Client: The target is Molybdopterin dinucleotide-binding domain-containing protein.

Target sequence: MSLELDLIIEGFHDFEKAKRLGSLSEEYSKEASTLYLSKEDASALGVSEGDVVEVSSKAGSLKARVKVSNEVKKGLAFMPPSPCSMALISSSEYPLIIKVKVSKSTGEPTSLATLLPS

Starting minibinder sequence: MDEIKKFIMLVLKQAKNGGSDEEDFKDLIEILKYFKDNPRLVKNMVYLIGVFFPYKTVLKGYDKYKKYLPKGSVIRKELEKILKLSKKVE

A model of the two together, with the target as the first chain:
Amino acid sequence: MSLELDLIIEGFHDFEKAKRLGSLSEEYSKEASTLYLSKEDASALGVSEGDVVEVSSKAGSLKARVKVSNEVKKGLAFMPPSPCSMALISSSEYPLIIKVKVSKSTGEPTSLATLLPS
Amino acid sequence: MDEIKKFIMLVLKQAKNGGSDEEDFKDLIEILKYFKDNPRLVKNMVYLIGVFFPYKTVLKGYDKYKKYLPKGSVIRKELEKILKLSKKVE
Repeated sequence: MSLELDLIIEGFHDFEKAKRLGSLSEEYSKEASTLYLSKEDASALGVSEGDVVEVSSKAGSLKARVKVSNEVKKGLAFMPPSPCSMALISSSEYPLIIKVKVSKSTGEPTSLATLLPS
Repeated sequence: MDEIKKFIMLVLKQAKNGGSDEEDFKDLIEILKYFKDNPRLVKNMVYLIGVFFPYKTVLKGYDKYKKYLPKGSVIRKELEKILKLSKKVE
């Protein structure tokens, strides 16, 4: 089961919190790969809080852990800005909103360590 | 190379190595200028610069390269905001 949603990439609630967490901290990495969904869309996807989904756009894909939020309206989704979520943006577009396909998945959410092959 | 991917690589280089040089900041400024007409993207990119780069690194880079940014531009405004916030935390 997959859904097409409008993704908004928006910063953490508080820059000071994000800065104190540290760029490579486990907590920042966890927040970076979190997808906020409405109850309605989570139910339609057959996912619950903590489940993993694949999120894909024209520019790329990632795996994210679901958080369900009453603040998110059906048809929308939110992610914080991070190296992970920014990979969904195409430089050839002018997007306020990114069209993504979301589907239930398995395995671990994308992490900053996996983006640094060496 | 896609400018978004280059930006991601520069941010991750800072995260992994910790000691970015001033030429990396030049590249960040050029990428921001490339996206000057997308203020939301600029805001998100500057946010990530603030999170991933130490205050003093951002300050030094901004002072060196701000002359290439129009006064009152979104890029300058956002960098100045993030410097104020980063100074407060550090």

Consultant: All structures and binding outcomes here are computational estimates, and none has been measured.

Client: Does the first step, E90A, make the binder worse?

Consultant: No, predicted binding is about the same. The binder's terminal E90 touches target K19 and forms a salt bridge with it. Alanine loses both interactions, so they appear dispensable. The start remains the parent sequence, our best so far.

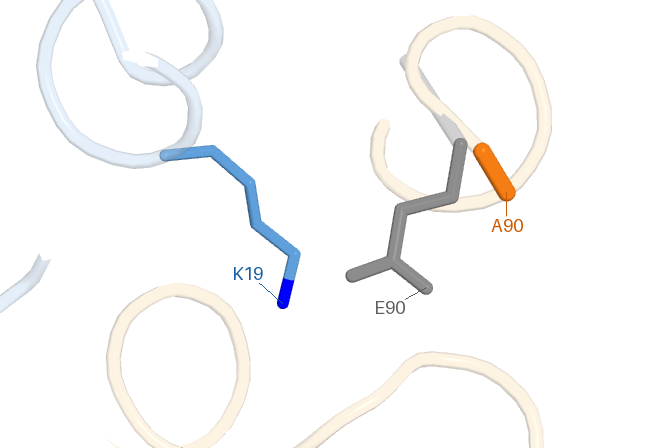
E90A beside target K19, with the old side chain gray, the new one orange and target residues blue. These views use one predicted model apiece and draw its polar contacts as dashes; some don't hold up in repeat predictions, and the text doesn't count them.

Client: What happens to binding with E3L?

Consultant: It improves greatly in the prediction, and L3 joins the parent sequence. In helix 1, glutamate only grazes target S91, whereas leucine packs against it and adds a backbone hydrogen bond. Binder D2 also gains contacts with target S90 and S91, suggesting that the whole tip settles better.

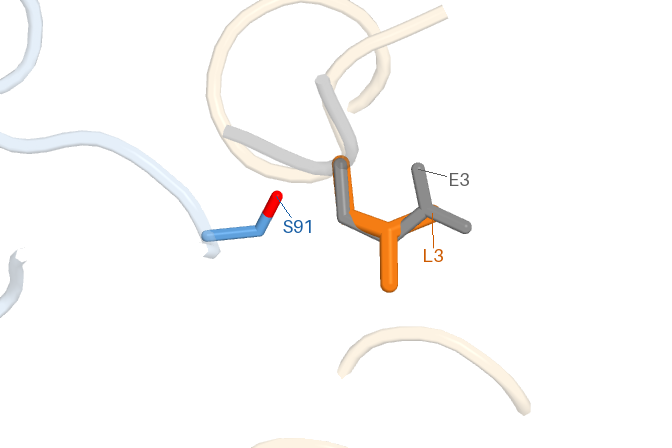
E3L beside target S91.

Client: Does the binder bind better with K16Y?

Consultant: No, it is modelled as about the same, so lysine stays. Tyrosine keeps the contact with target L116, adds L24 and A113, and trades a hydrogen bond to P117's backbone for one to A113's. The extra packing brings no clear benefit.

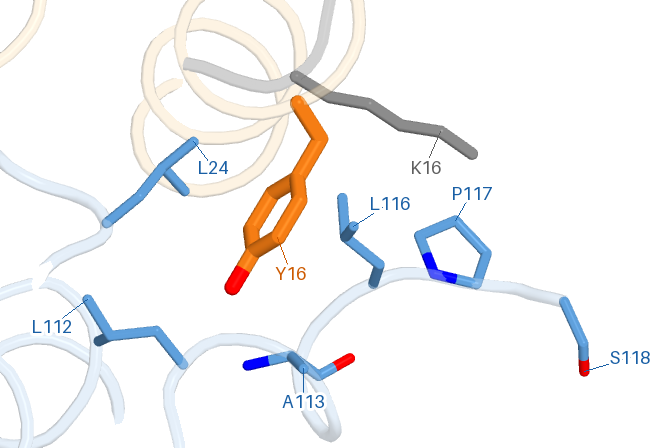
K16Y among target L24, A113, L116 and P117.

Client: Tell me whether L85V hurts or helps.

Consultant: Neither, by the prediction, and L85 stays. Valine in helix 5 still meets target F15 and adds E16, while contacts elsewhere come and go. Either hydrophobic side chain seems adequate.

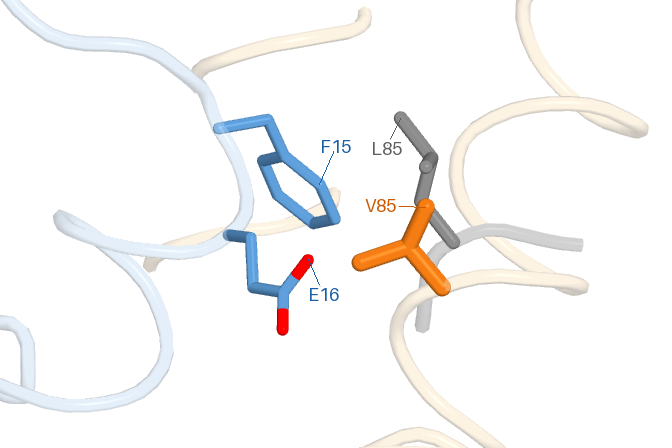
L85V beside target F15 and E16.

Client: Would N38S bind weaker than the parent sequence, or stronger?

Consultant: Stronger is the prediction, so S38 is carried forward. This loop residue still rests against target Y94 but loses its hydrogen bond to that residue's backbone. The contacts don't explain the gain.

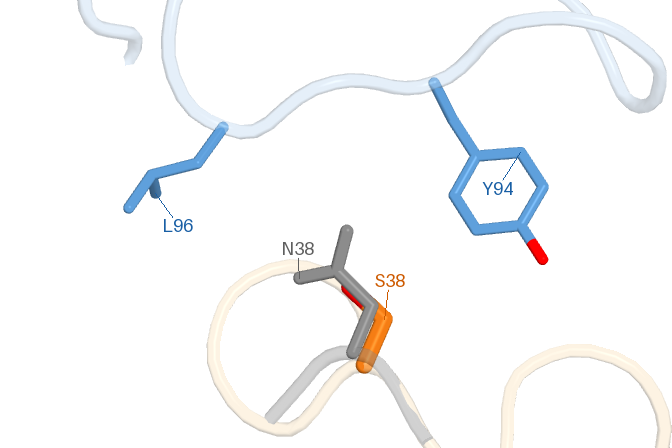
N38S near target Y94 and L96.

Client: With S38 in place, is K16Y worse than the parent sequence?

Consultant: No, computed binding is again about equal, and lysine remains. Its hydrogen bonds to the backbone of target P117 and S118 give way to one to A113's backbone, with tyrosine packing against L24, L112, A113 and L116. It looks like an even trade.

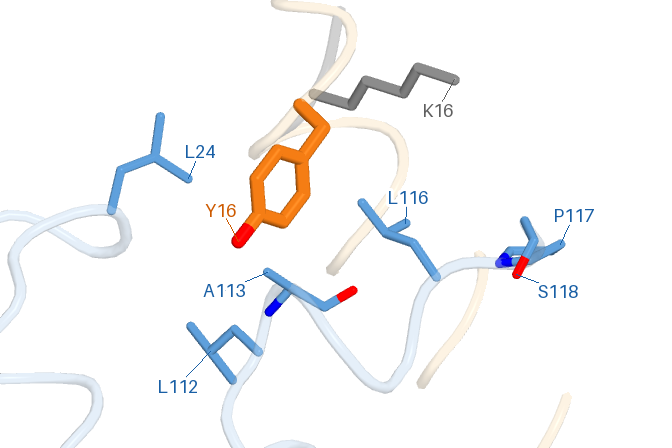
K16Y among target L24, L112, A113, L116, P117 and S118.

Client: What happens if we go with F52R?

Consultant: Predicted binding gets much weaker, so F52 stays. Its ring in helix 3 lies against target S23, Y28 and P83, while arginine only brushes S23. A charged group probably suits the tyrosine and proline rings poorly.

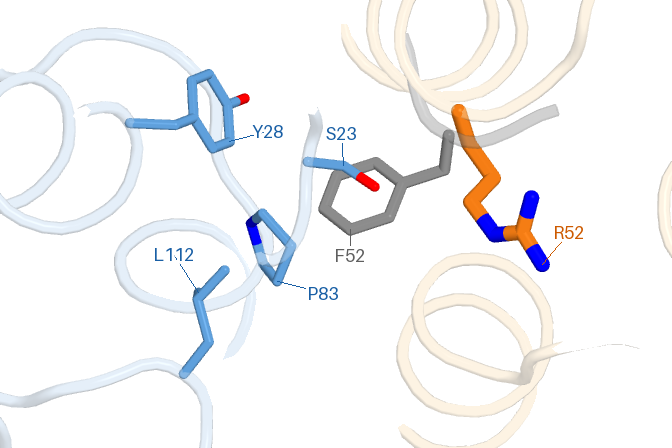
F52R near target S23, Y28 and P83.

Client: Is binding better with V11L, K16Y, R40K and T57S together?

Consultant: Yes, it is predicted to be, and all four enter the parent sequence. Y16 leaves target P117 and S118 for L24 and A113. K40 preserves arginine's salt bridge to target E10 and contact with L96. Binder position 11 still skims target P83, and position 57 has no lasting contact either way. Elsewhere, binder Y34 gains packing and a hydrogen bond at target S91. No single substitution can take the credit, and K16Y alone is neutral.

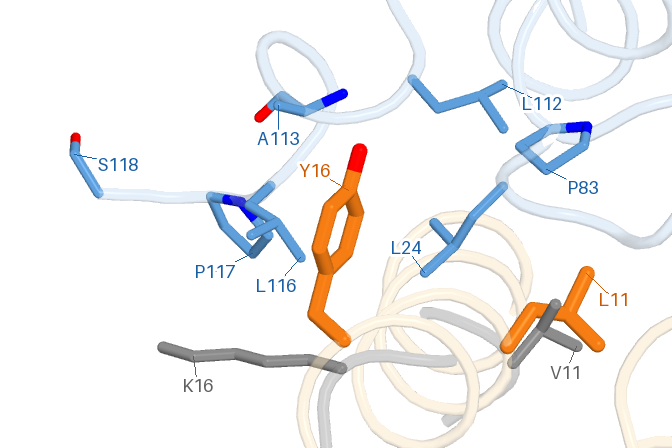
K16Y and V11L with target L24, P83, A113 and P117.

Client: Does L12V hurt or help?

Consultant: Neither, as modelled, so L12 stays. Valine keeps target L115 and L116 and exchanges P83 for L112, apparently preserving enough hydrophobic packing.

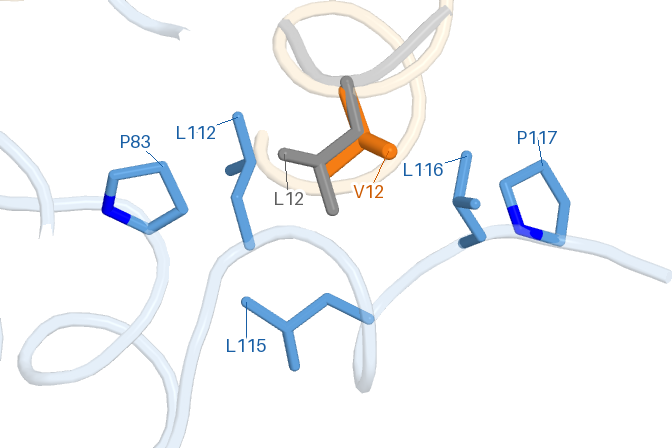
L12V among target P83, L112, L115 and L116.

Client: Would the L41K variant be weaker or stronger?

Consultant: Much weaker, the prediction says, and it is dropped. Leucine in helix 3 contacts target M86, I89 and Y94. Lysine reaches target L96 and hydrogen-bonds to Y94's backbone, but abandons M86 and I89. That lost hydrophobic packing probably outweighs the new bond.

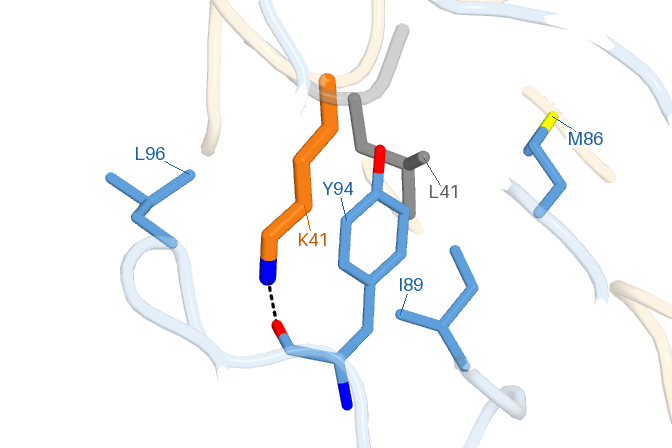
L41K among target M86, I89, Y94 and L96.

Client: Is the binder worse after F7I?

Consultant: Yes, far worse in the model, so F7 stays. Phenylalanine reaches target M86, while isoleucine holds no steady contact. Being hydrophobic seems insufficient without the ring's reach or shape.

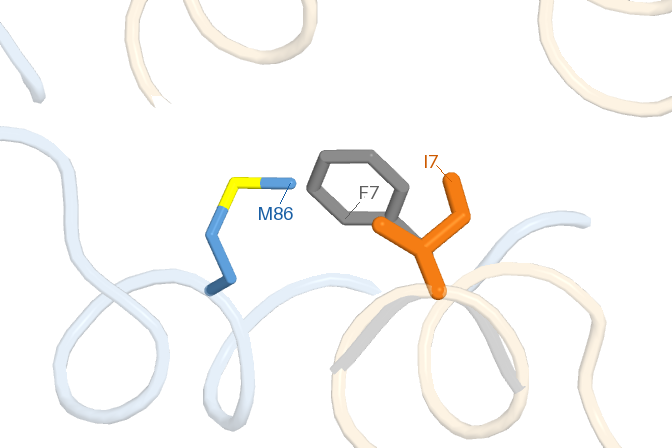
F7I beside target M86.

Client: What happens in the step combining F7L, A15G, F35Y and F53E?

Consultant: Expected binding falls sharply, and the parent sequence stands. There, binder F7 meets target M86, A15 meets target L24, F35 meets target S91 and Y94, and F53's backbone hydrogen-bonds to target K19. The variant cannot be placed reliably, and no one substitution can be blamed.

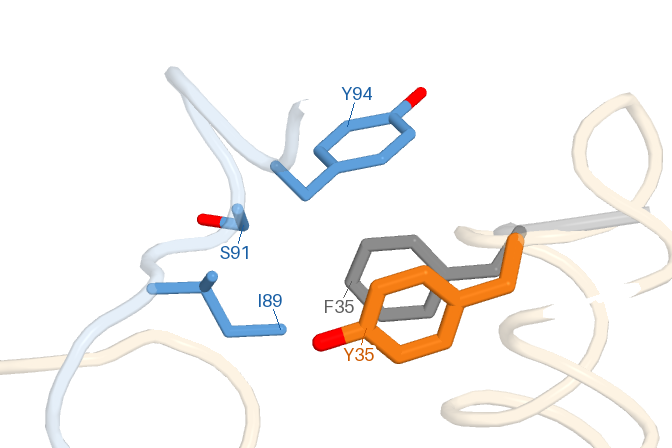
F35Y laid onto the parent sequence's pose, near target I89, S91 and Y94.

Client: Does it bind better with I8A, L11K, A15E and L48V?

Consultant: No, it is predicted to be far worse, and none is kept. In the parent sequence these positions face target L24, P81 to P83, M86 and A87. Shrinking two side chains and adding two charges plausibly disrupts packing on this mostly nonpolar surface, but there is no trustworthy pose to confirm it.

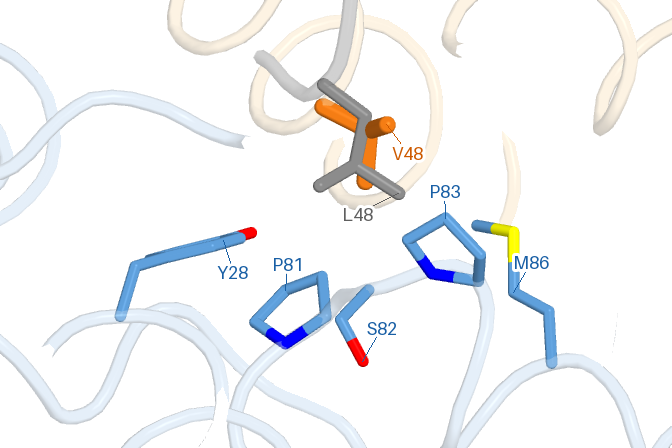
L48V near target Y28, P81, S82 and P83.

Client: Say whether L48R alone hurts or helps.

Consultant: It hurts predicted binding badly, so L48 stays. Leucine sits against target P81 and S82, and with arginine no dependable arrangement emerges. The site may not accommodate a long, charged side chain.

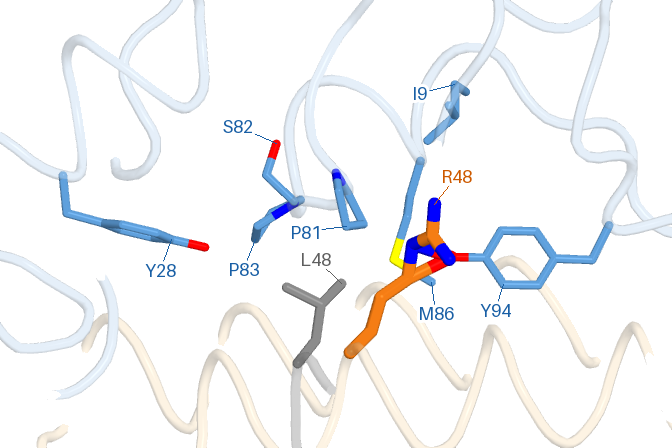
L48R near target P81, S82, P83 and M86.

Client: Would Y34H bind weaker or stronger?

Consultant: Far weaker, as computed, so Y34 stays. From helix 2, tyrosine touches target S91 and hydrogen-bonds to its backbone. Histidine does neither, perhaps because it is shorter, and binder residues 2 to 4 also lose contacts with that loop.

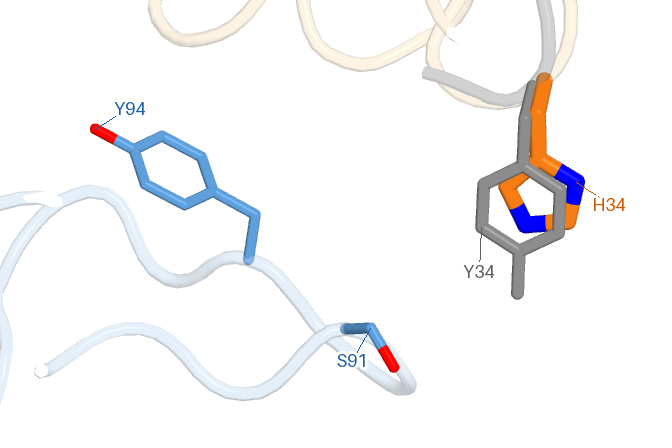
Y34H near target S91 and Y94.

Client: Is the binder worse with I8Y, F35S, N44Y and F53S?

Consultant: Yes, predicted binding is much worse, and the set is discarded. The original residues contact target K19, P81, P83, M86, A87, S91 and Y94. Crowding at binder positions 8 and 44 or losing two phenylalanines could matter, but the variant's placement is too uncertain to tell.

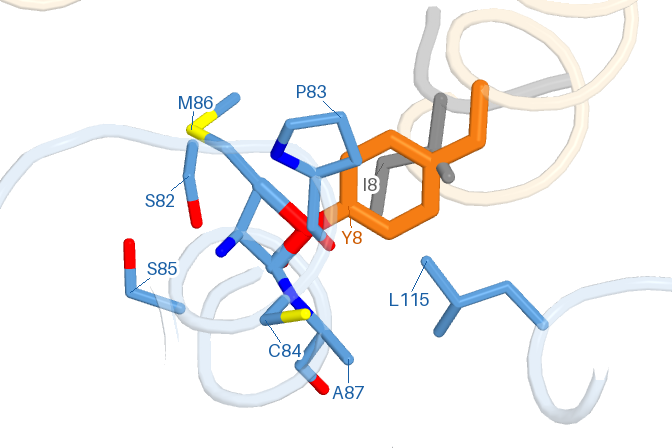
I8Y near target P83, M86 and A87.

Client: What happens with N44A by itself?

Consultant: Modelled binding weakens greatly, so N44 stays. Asparagine rests on target P81, which alanine scarcely reaches, and binder D2 loses contacts with target S90 and S91. Asparagine's fit may help seat the wider interface.

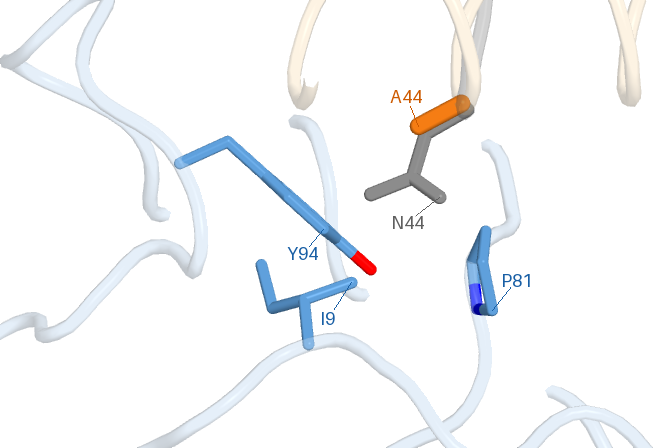
N44A near target I9, P81 and Y94.

Client: Does L12P give better binding?

Consultant: No, far worse by prediction, and L12 remains. Packing against target P83, L115 and L116 dwindles to a glancing touch of L116, and binder F7 and I8 lose contacts too. Since valine is tolerated, the likely cause is proline distorting helix 1.

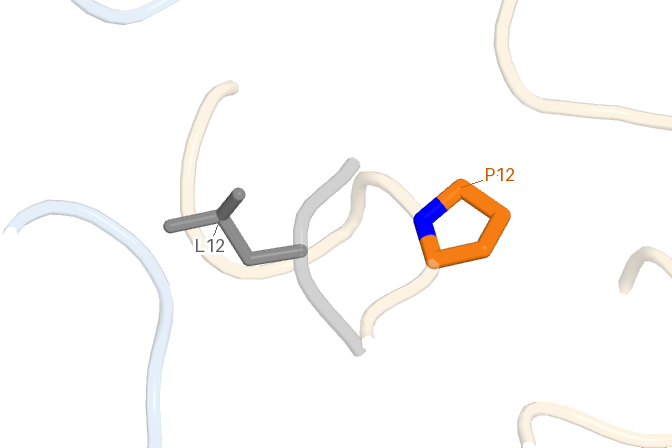
L12P with the old binder laid onto the new pose and no target residue close enough to draw.

Client: Does the binder substitution S86M hurt or help?

Consultant: Neither, in the prediction, so serine stays. Both side chains touch target F15, and a new hydrogen bond from binder V51's backbone to target K19 brings no evident advantage.

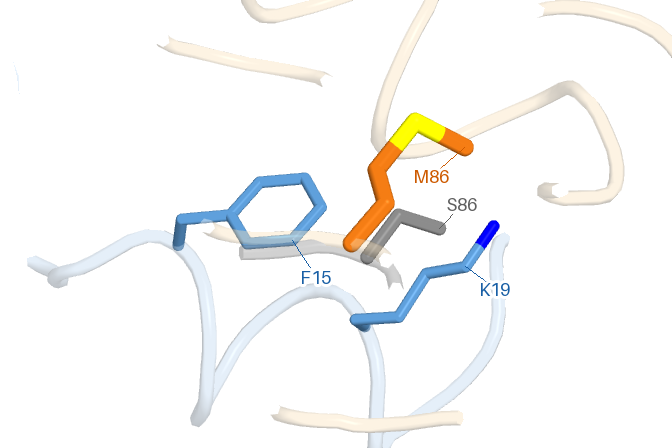
S86M beside target F15 and K19.

Client: Which design is best overall?

Consultant: The one carrying E3L, V11L, K16Y, N38S, R40K and T57S, which is predicted to bind far better than the start.

Its sequence: MDLIKKFIMLLLKQAYNGGSDEEDFKDLIEILKYFKDSPKLVKNMVYLIGVFFPYKSVLKGYDKYKKYLPKGSVIRKELEKILKLSKKVE

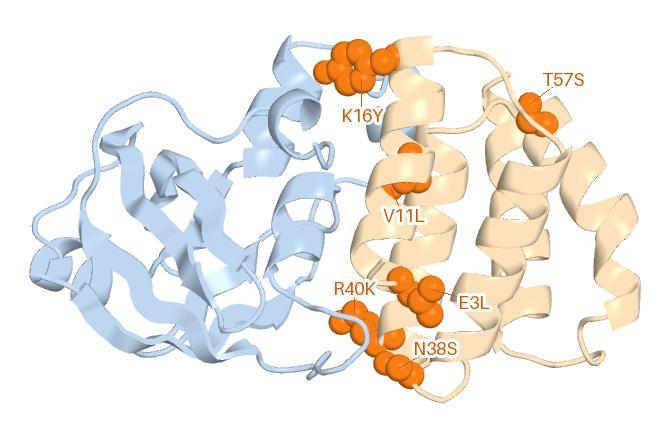
The final complex, with the target pale blue, the binder pale orange and side chains that differ from the start as orange spheres.

Client: What does this target want from a binder?

Consultant: The predictions favor well-fitted, mostly hydrophobic packing along target P81 to I89. Binder helix 1 supplies an aromatic F7, an aliphatic I8, and leucine or valine at 12. Helix 3 supplies leucines at 41 and 48, asparagine at 44, and F52's ring against target Y28 and P83. At target S91, they favor binder leucine over glutamate at 3, with hydrogen bonds from D2 and Y34. Serine is preferred to asparagine at binder position 38.

Binder positions 16, 85, 86 and 90 tolerate the substitutions tried. Avoid positive charges at 41, 48 and 52, proline at 12, and the shorter replacements tried at 7, 34 and 44. An added contact or hydrogen bond does not by itself mean better predicted binding.